Designing a nanobody against RNA polymerase subunit F

A site that mixes oily helical surfaces, charged side chains and an extended stretch of backbone poses an awkward chemical problem: a binder must cover nonpolar atoms without stranding polar ones away from water. The target here, DNA-directed RNA polymerase subunit F from the DPANN group of archaea, presented such a mixture. All structures and binding effects below were computed, and only experiments could confirm them.

Target sequence: MTIHTKQFLTLAEVKEIVDKMEDGEKNEEIKSYLKKFTKLSKKDAAKLKEELTALNNVKVREENIIKLVDIVPKDAEDVNKIFVDTSLTEEETNAILEITKKY

Starting nanobody sequence: QVQLQESGGGLEQAGDSLRLSCAASGLTLLPLTMGWFRQAPGKEREFVAYIDYVGGKPYYTNSVKGRFTISRDNAKNTVYLQMNSLKPEDTAVYYCARKDLSYHGGLFYIYTYWGQGTQVTVSS

Predicted structure:
């Protein structure tokens, strides 16, 4: 029997891991992606993740929080793209944006 | 998906040697760690050894240090556990475990895989 577990990571966390690896063909592509798309330092990403988790909204799952940290949405349209299978109210969307706009 | 296949288990006498292999097959983004755990009858699974693909250094639990050596063959996506100076207390099911960096659905994650285990029995 095989037991599997997943631990989701922000781009900042992935970047820290990958930056420590020796250069290689596969990790160069990942390093290039992370250089282009990682918006926040590890410290700021962790702080944003903590604040979003503190919303304690059952609609806001771990996968959503990771995407919110990685994208740092600036408007409701960007938030809605992250919540594909969940309908947020205007109030819930605004609560998220009040947090992400600080970053 | 990565699959793990252990091999090399068996029955040995105390003082003898045995080599375990763990081959990983399937698609992965990047390996992070790969190593061995063991579970003796009636006991909890315990760490034995692992190799860190990020830093490259092997790590061992104290009871096997100096007797067991973990190594890797990157071309074959395989790790080995060379077990020398075997003792009856080494008797256990040995499990291979691996952590990969994986990507799916726009998300990165660490995915942990376990093999089915291979029995090692050491008689006095």
């Amino acid at each position: 029997m095989t037991i599997h577990t997943k631990q989701f990571l922000t781009l900042a966390e992935v970047k820290e891991i990958v930056d420590k690896m020796e250069d290689g063909e596969k990790n160069e592509e990942i390093k290039s992606y992370l250089k282009k798309f990682t918006k926040l330092s590890k410290k700021d990403a962790a702080k944003l993740k903590e604040e979003l988790t503190a919303l304690n909204n059952v609609k806001v799952r771990e996968e959503n929080i990771i995407k919110l940290v990685d994208i740092v949405p600036k408007d409701a349209e960007d938030v809605n793209k992250i919540f594909v299978d969940t309908s947020l109210t205007e109030e819930e969307t605004n609560a998220i944006l009040e947090i992400t706009k600080k970053y | 998906q990565v699959q793990l296949q252990e091999s090399g288990g068996g029955l040995e006498q105390a003082g003898d040697s045995l080599r375990l292999s763990c081959a990983a097959s399937g698609l992965t983004l990047l390996p992070l760690t790969m190593g061995w755990f063991r579970q003796a009858p009636g006991k909890e699974r315990e760490f034995v050894a692992y190799i860190d693909y990020v830093g490259g250094k092997p790590y061992y639990t104290n009871s096997v240090k100096g007797r067991f050596t973990i190594s890797r063959d990157n071309a074959k996506n395989t790790v080995y556990l060379q077990m020398n100076s075997l003792k009856p207390e080494d008797t256990a099911v040995y499990y291979c475990a691996r952590k990969d960096l994986s990507y799916h659905g726009g998300l990165f994650y660490i995915y942990t895989y376990w093999g089915q285990g291979t029995q090692v029995t050491v008689s006095s």

Numbering runs sequentially along each chain and follows no antibody scheme. In the starting model, the nanobody's third binding loop, CDR3, lay along the target's N-terminal segment, with binder Phe108, Ile110 and Thr112 making backbone hydrogen bonds to target Leu9, Gln7 and Thr5, respectively. The other two loops, CDR1 and CDR2, met the target around Lys20, Met21 and Ile30. Every substitution was made in the binder, and each variant was compared with the parent sequence, meaning the best design at that point.

1. When the binder took on p.Leu30Gln, p.Val54Phe, p.Leu107Glu and p.Phe108Trp, the predicted result was weaker binding. Binder Leu107 had rested against target Phe8, Glu63, Ile66 and Lys67, whereas glutamate reached only Phe8. A carboxylate was probably ill suited to that partly oily patch beside another acid. Binder Gln30 also gave up target Asn27 and Ile30, losses that a new contact between binder Phe54 and target Ile17 apparently did not repay.

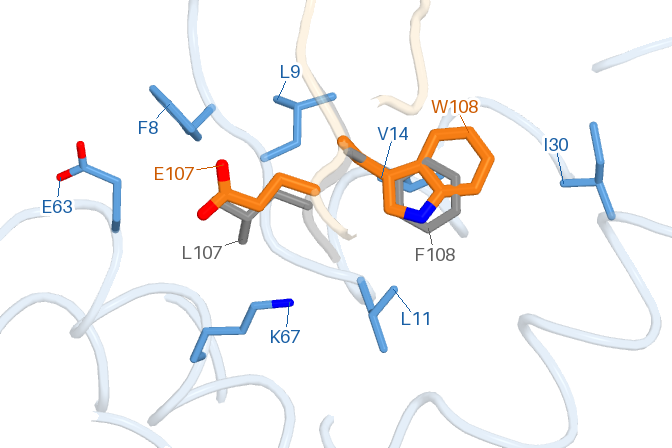
The substitutions p.Phe108Trp and p.Leu107Glu, with old side chains in gray, new ones in orange, and target residues including Phe8, Val14, Glu63 and Lys67 in blue. Dashes in these pictures mark polar contacts in a single prediction; the description keeps to bonds found in a majority of the models.

2. Once p.Thr28Tyr, p.Val54Glu and p.Ile110Asp were introduced, the binder was predicted to hold the target far more loosely. The complex could not be modelled reliably, leaving only the old contacts to interpret. Binder Val54 had lain against target Lys20 and Met21, and binder Ile110 against target Leu9. Charged groups are costly to remove from water, which may have made acids poor replacements at these positions.

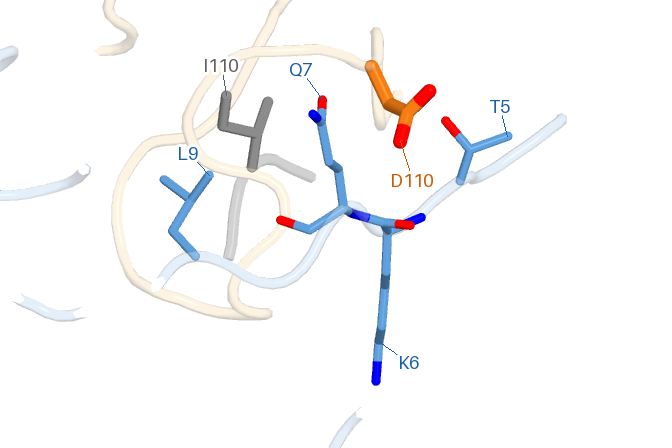
The substitution p.Ile110Asp, laid onto the parent's pose beside target Thr5, Lys6, Gln7 and Leu9.

3. The variant carrying p.Leu101Gln, p.Tyr109Val, p.Tyr111Asn and p.Tyr113Glu was classed by the prediction as strongly affinity-lowering. No dependable arrangement emerged. In the parent sequence, the three tyrosines had covered parts of the target from His4 to Phe8, while binder Leu101 met target Val14. Removing so much side-chain surface at once plausibly undermined CDR3, although no single substitution could be blamed.

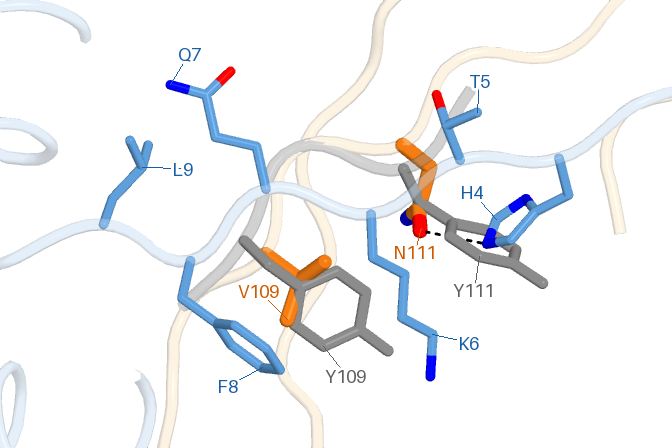
The substitutions p.Tyr109Val and p.Tyr111Asn, with target residues His4 through Leu9.

4. The binder was altered by p.Tyr103Leu, p.Ile110Gly and p.Tyr113Gln. Its predicted grip was thereby greatly loosened, and its placement became uncertain. Binder Ile110 had supplied both a backbone bond to target Gln7 and packing against target Leu9. Glycine can still form such a bond, but it lacks a side chain and makes an extended strand more flexible, so it may have weakened both interactions.

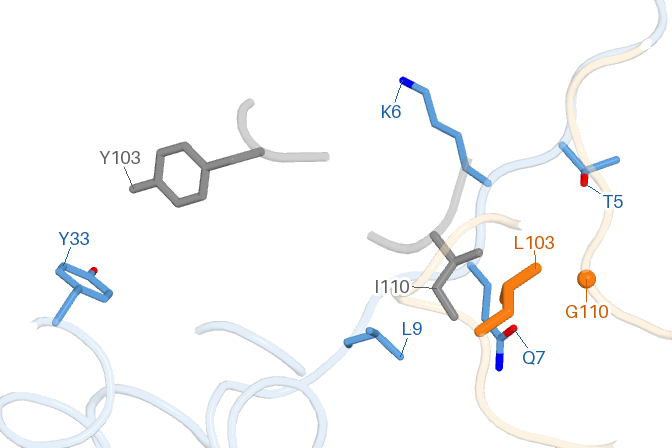
The substitutions p.Ile110Gly and p.Tyr103Leu, laid onto the parent's pose with target Gln7, Leu9 and Tyr33.

5. The model suggested that p.Leu32Pro, p.Val54Glu and p.Phe108Leu left affinity much lower than before. It offered no trustworthy complex. Binder Phe108 had nestled among target Leu11, Val14 and Tyr33, a space that leucine might fill less well. Proline could also have distorted CDR1, and glutamate again put a charge where valine had packed.

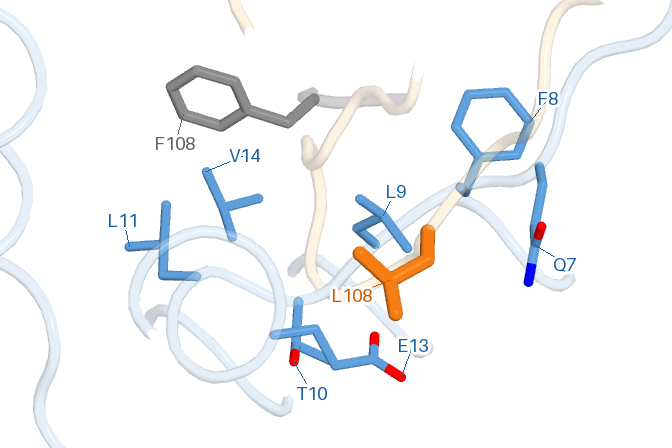
The substitution p.Phe108Leu, laid onto the parent's pose near target Leu9, Leu11 and Val14.

6. With p.Thr28Ser, p.Pro58Ile and p.Tyr111Gln, predicted binding went up. The contacts did not explain why. Binder positions 28 and 58 had no persistent partner before or after, and Gln111 kept only target Lys6, giving up the tyrosine's packing on target His4 and Thr5 and its hydrogen bond to His4. That ring was evidently dispensable in this combination. All three substitutions were carried forward in the new parent sequence.

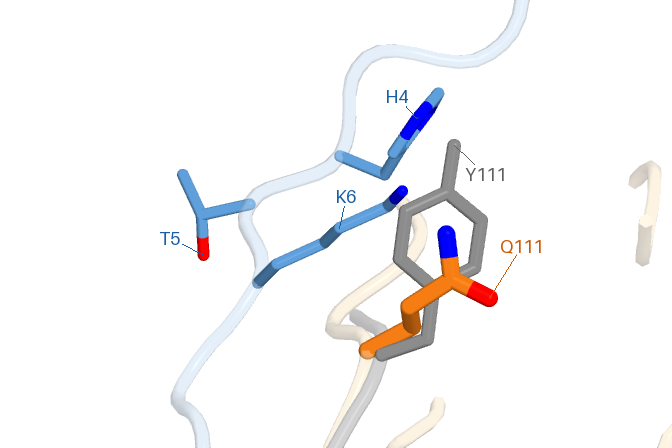
The substitution p.Tyr111Gln, with target His4, Thr5 and Lys6.

7. Giving the binder p.Leu32Tyr, p.Val54Tyr and p.Leu107Gln resulted in a large predicted loss of binding. Binder Gln107 gained a hydrogen bond to the backbone of target Glu63 but lost target Ile66. Binder Tyr32 settled against target Ile17 and Met21, while binder Tyr54 only grazed the surface where valine had packed. The new interactions seemed a poor exchange for the fit of the original aliphatic side chains.

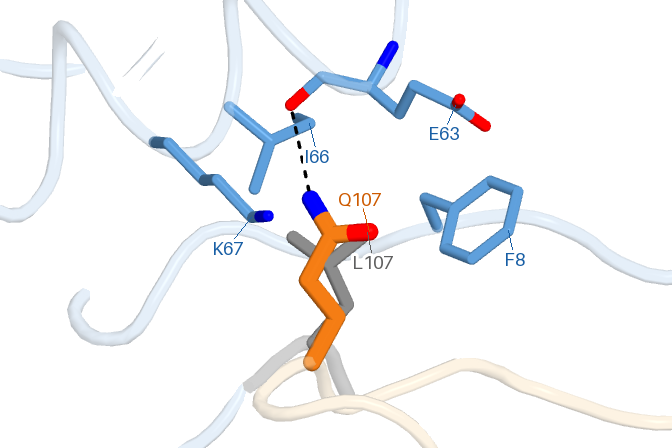
The substitution p.Leu107Gln, with target Phe8, Glu63, Ile66 and Lys67.

8. Once p.Pro31Val, p.Thr33Ala, p.Gly55Asp and p.Gly56Asn were introduced, the binder was predicted to hold the target more tightly. Binder Val31 and Asn56 merely brushed target Met21 and Glu22, respectively. Meanwhile, binder Gln111 left target Lys6, and binder Trp114 lost a backbone bond to target Ile3. These contacts did not account for the gain, though replacing a proline and two glycines may have changed the loops' preferred shapes. All four substitutions joined the parent sequence.

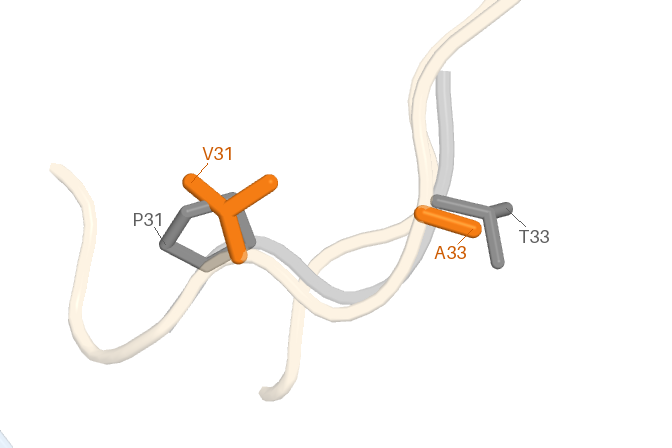
The substitutions p.Pro31Val and p.Thr33Ala, with no target residue near enough to be drawn.

9. The variant combining p.Leu30Tyr, p.Asn56Phe, p.Leu107Val and p.Tyr109Phe was computed to be affinity-lowering. Binder Tyr30 added a hydrogen bond to the backbone of target Lys26, but its neighbour Leu29 lost hold of target Ile30. At binder position 107, the shorter valine no longer reached target Glu63. Even within nonpolar chemistry, length and shape may have mattered.

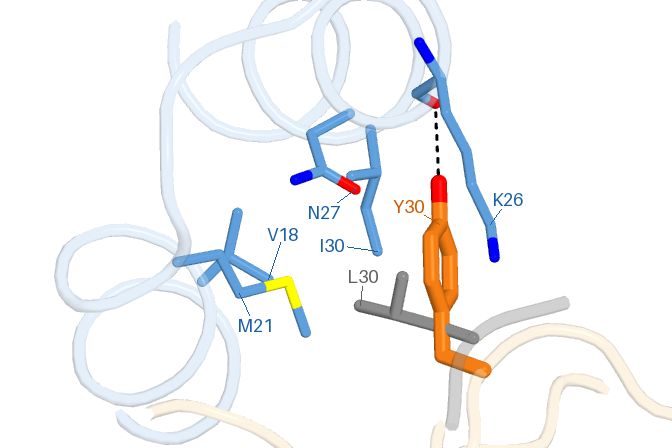
The substitution p.Leu30Tyr, with target Met21, Lys26 and Ile30.

10. The binder was altered by p.Met34Asp, p.Tyr53Leu, p.Asp55Glu and p.Ser102Gln. Its predicted grip stayed about as it was, and the parent sequence was retained. The longer binder Glu55 formed a salt bridge with target Lys20, and binder Asn56 gained a hydrogen bond to target Glu22. Such polar pairs compete with water, which could explain why the set brought no clear benefit.

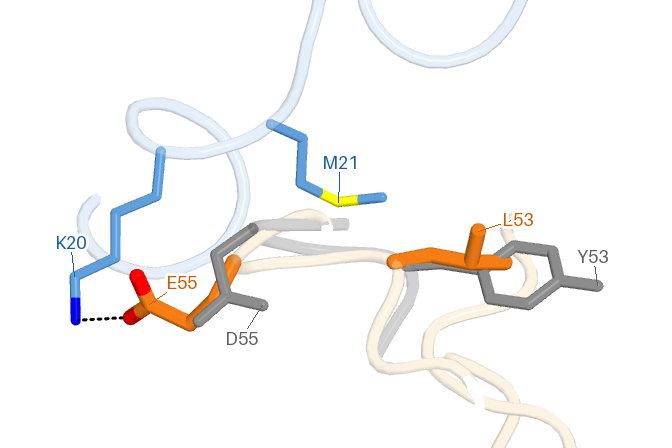
The substitutions p.Tyr53Leu and p.Asp55Glu, with target Lys20 and Met21.

11. The model suggested that p.Leu30Met, p.Gly105Lys, p.Leu107Tyr and p.Phe108Ile left affinity far lower than before. Binder Ile108 kept its backbone bond and its contact with target Val14 but lost target Leu11 and Tyr33. Binder Tyr107 lost target Ile66, and binder Leu101 left target Val14. The backbone bond to target Lys67 passed from binder position 105 to Gly106, so thinner nonpolar packing seemed the likelier cause.

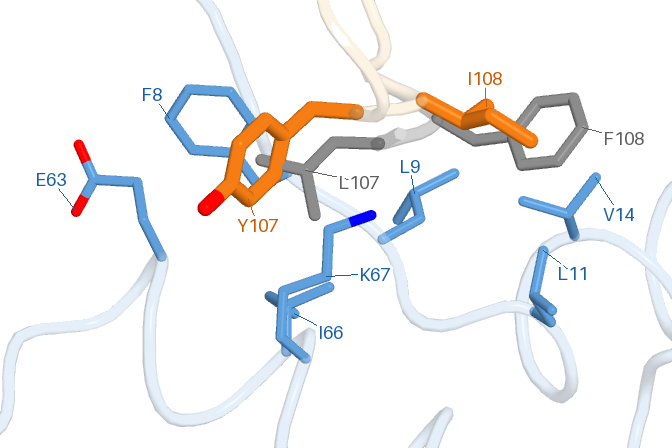
The substitutions p.Phe108Ile and p.Leu107Tyr, with target Phe8, Leu11, Val14 and Ile66.

12. With p.Met34Glu, p.Tyr53Leu, p.Asp55Glu and p.Phe108Trp, predicted binding essentially stayed put, and none was carried forward. Binder Trp108 preserved the backbone bond and the contacts with target Val14 and Tyr33, trading target Leu11 for Ile30. The salt bridge to target Lys20 returned. Tryptophan's acceptance here suggested that the loss in variant 1 owed more to the accompanying substitutions.

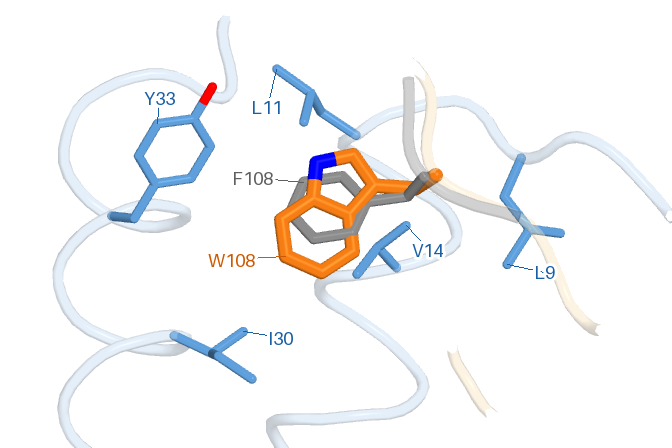
The substitution p.Phe108Trp, with target Leu11, Val14, Ile30 and Tyr33.

13. When the binder took on p.Leu29Ala, p.Tyr53Trp and p.Tyr103Leu, the predicted result was reduced binding. Binder Ala29 fell short of target Ile30, and binder Leu103 lost the tyrosine's faint contact with target Tyr33. Despite its size, binder Trp53 still only skimmed target Met21. Lost leucine packing in CDR1 was a reasonable explanation, though it was not tested alone.

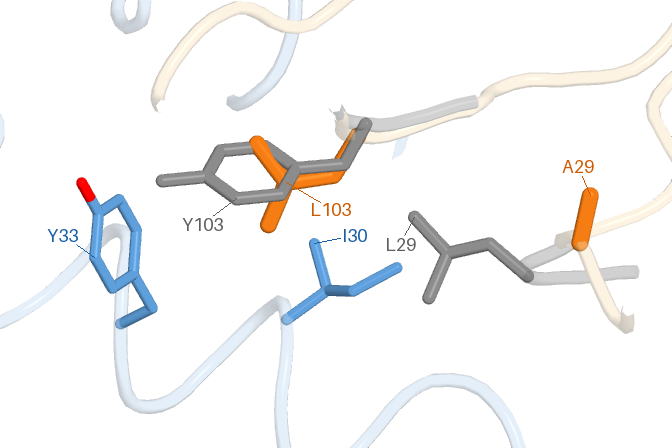
The substitutions p.Leu29Ala and p.Tyr103Leu, with target Ile30 and Tyr33.

14. The variant bearing p.Asn56Leu, p.Leu101Val and p.Phe108Ser was predicted to be affinity-lowering. Binder Ser108 retained the backbone bond to target Leu9 but none of the ring's packing. Contacts appeared elsewhere, including binder Val101 with target Leu9, binder Leu56 with target Glu22 and Glu25, and a salt bridge from binder Arg72 to target Glu25. They apparently could not make up for leaving an oily patch uncovered.

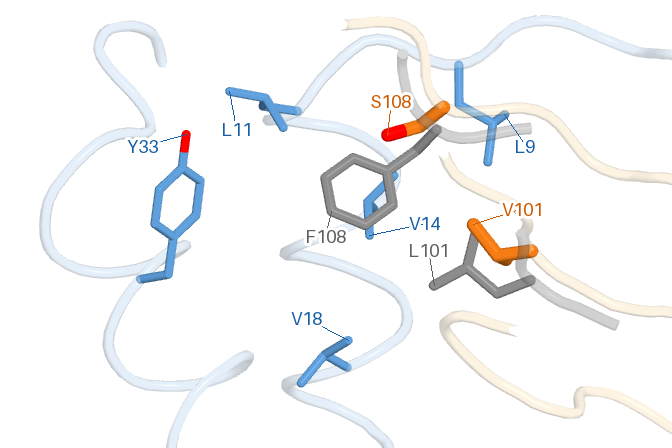
The substitutions p.Phe108Ser and p.Leu101Val, with target Leu9, Leu11, Val14 and Tyr33.

15. The binder was altered by p.Tyr53Leu, p.Ser102His and p.His104Arg. Its modelled grip remained much the same, so the parent sequence stood. Binder positions 102 and 104 made no lasting contact in either form, and position 53 stayed at the fringe of target Met21, which probably explained their tolerance. Binder Leu101 lost target Val14 here too, suggesting that this contact was not essential.

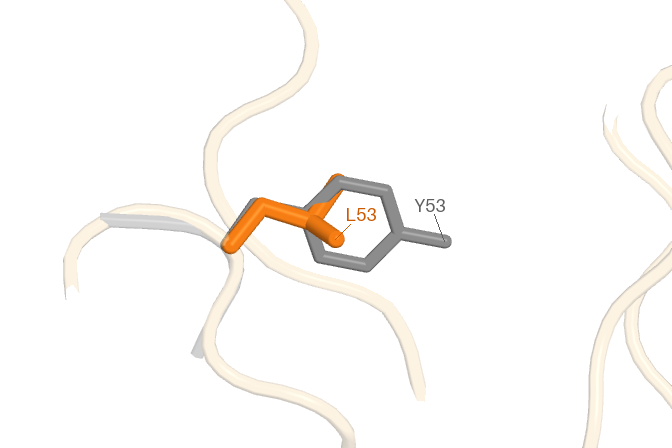
The substitution p.Tyr53Leu, with no target residue close enough to appear.

16. The model suggested that p.Leu29Phe, p.Leu107Tyr, p.Tyr109Gln and p.Ile110Leu left affinity lower than before. Binder Gln109 held target Phe8 but lost target Lys6, whose long hydrocarbon stem can lie against an aromatic ring. The other three positions kept their partners, and binder Tyr107 even added a hydrogen bond to the backbone of target Glu63. The contacts therefore explained the decline only in part.

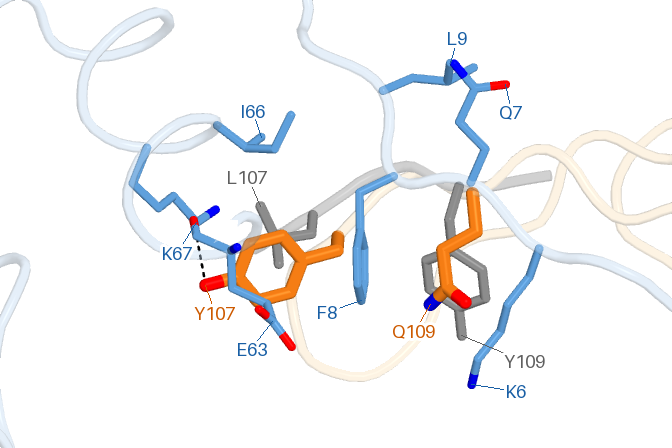
The substitutions p.Leu107Tyr and p.Tyr109Gln, with target Lys6, Phe8, Glu63 and Ile66.

17. With p.Leu32Pro, p.Leu107Gly and p.Ile110Leu, predicted binding went down sharply. Glycine at binder position 107 abandoned target Phe8, Glu63, Ile66 and Lys67, whereas binder Leu110 preserved the isoleucine's interactions. The vacated patch was the most obvious suspect. However, binder Leu29 also slipped off target Ile30, perhaps because proline disturbed CDR1.

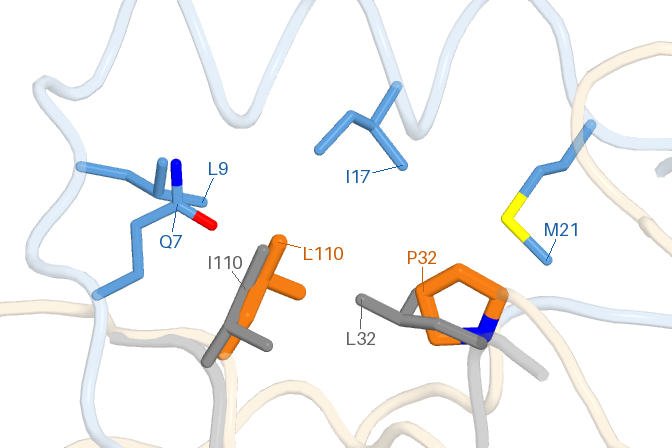
The substitutions p.Ile110Leu and p.Leu32Pro, with target Gln7, Leu9, Ile17 and Met21.

18. Giving the binder p.Tyr103Arg, p.Phe108Tyr and p.Thr112Asp resulted in no appreciable change in predicted binding, and the parent sequence was kept. Binder Tyr108 maintained the backbone bond and the packing on target Leu11 and Val14, though not on Tyr33. Binder positions 103 and 112 made only glancing contacts before and after. Another aromatic ring thus seemed an adequate stand-in for phenylalanine.

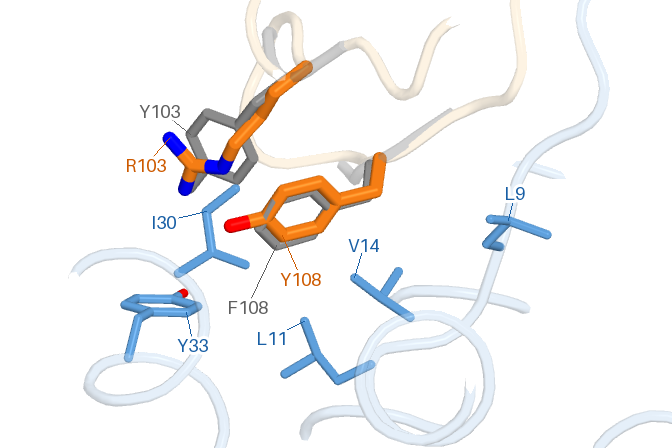
The substitutions p.Phe108Tyr and p.Tyr103Arg, with target Leu9, Leu11, Val14 and Tyr33.

The best design overall was variant 8, which combined p.Thr28Ser, p.Pro58Ile and p.Tyr111Gln with p.Pro31Val, p.Thr33Ala, p.Gly55Asp and p.Gly56Asn. It was predicted to bind far better than the starting nanobody, and its interface was modelled with confidence.

Final nanobody sequence: QVQLQESGGGLEQAGDSLRLSCAASGLSLLVLAMGWFRQAPGKEREFVAYIDYVDNKIYYTNSVKGRFTISRDNAKNTVYLQMNSLKPEDTAVYYCARKDLSYHGGLFYIQTYWGQGTQVTVSS

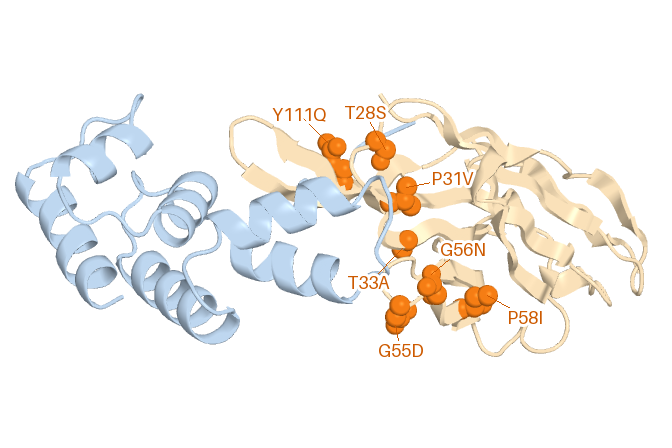
The whole final complex, with the target in pale blue, the binder in pale orange and the side chains that differ from the start as orange spheres.

For this target, the predictions favored an interface built on binder residues 107 to 110. Position 107 was best served by leucine against target Phe8, Glu63, Ile66 and Lys67, since every variant replacing it fared worse. Position 108 appeared to need an aromatic ring against target Val14 and its neighbours: tryptophan and tyrosine could be tolerated, while leucine, isoleucine and serine occurred only in losing variants. Binder Tyr109 covered target Lys6 and Phe8, binder Ile110 covered target Leu9, and backbone bonds from positions 108 and 110 aligned the two chains. A second nonpolar group, binder Leu29, Leu30 and Val54, covered the surface around target Ile17, Met21 and Ile30.

Because substitutions always came in groups, these preferences remained inferences. The predictions argued against putting acids or glycine at the main packing positions, against proline at binder position 32, and against trading close nonpolar packing for an extra hydrogen bond or salt bridge. They favored preserving both nonpolar groups while varying the residues around them, where all the retained substitutions lay.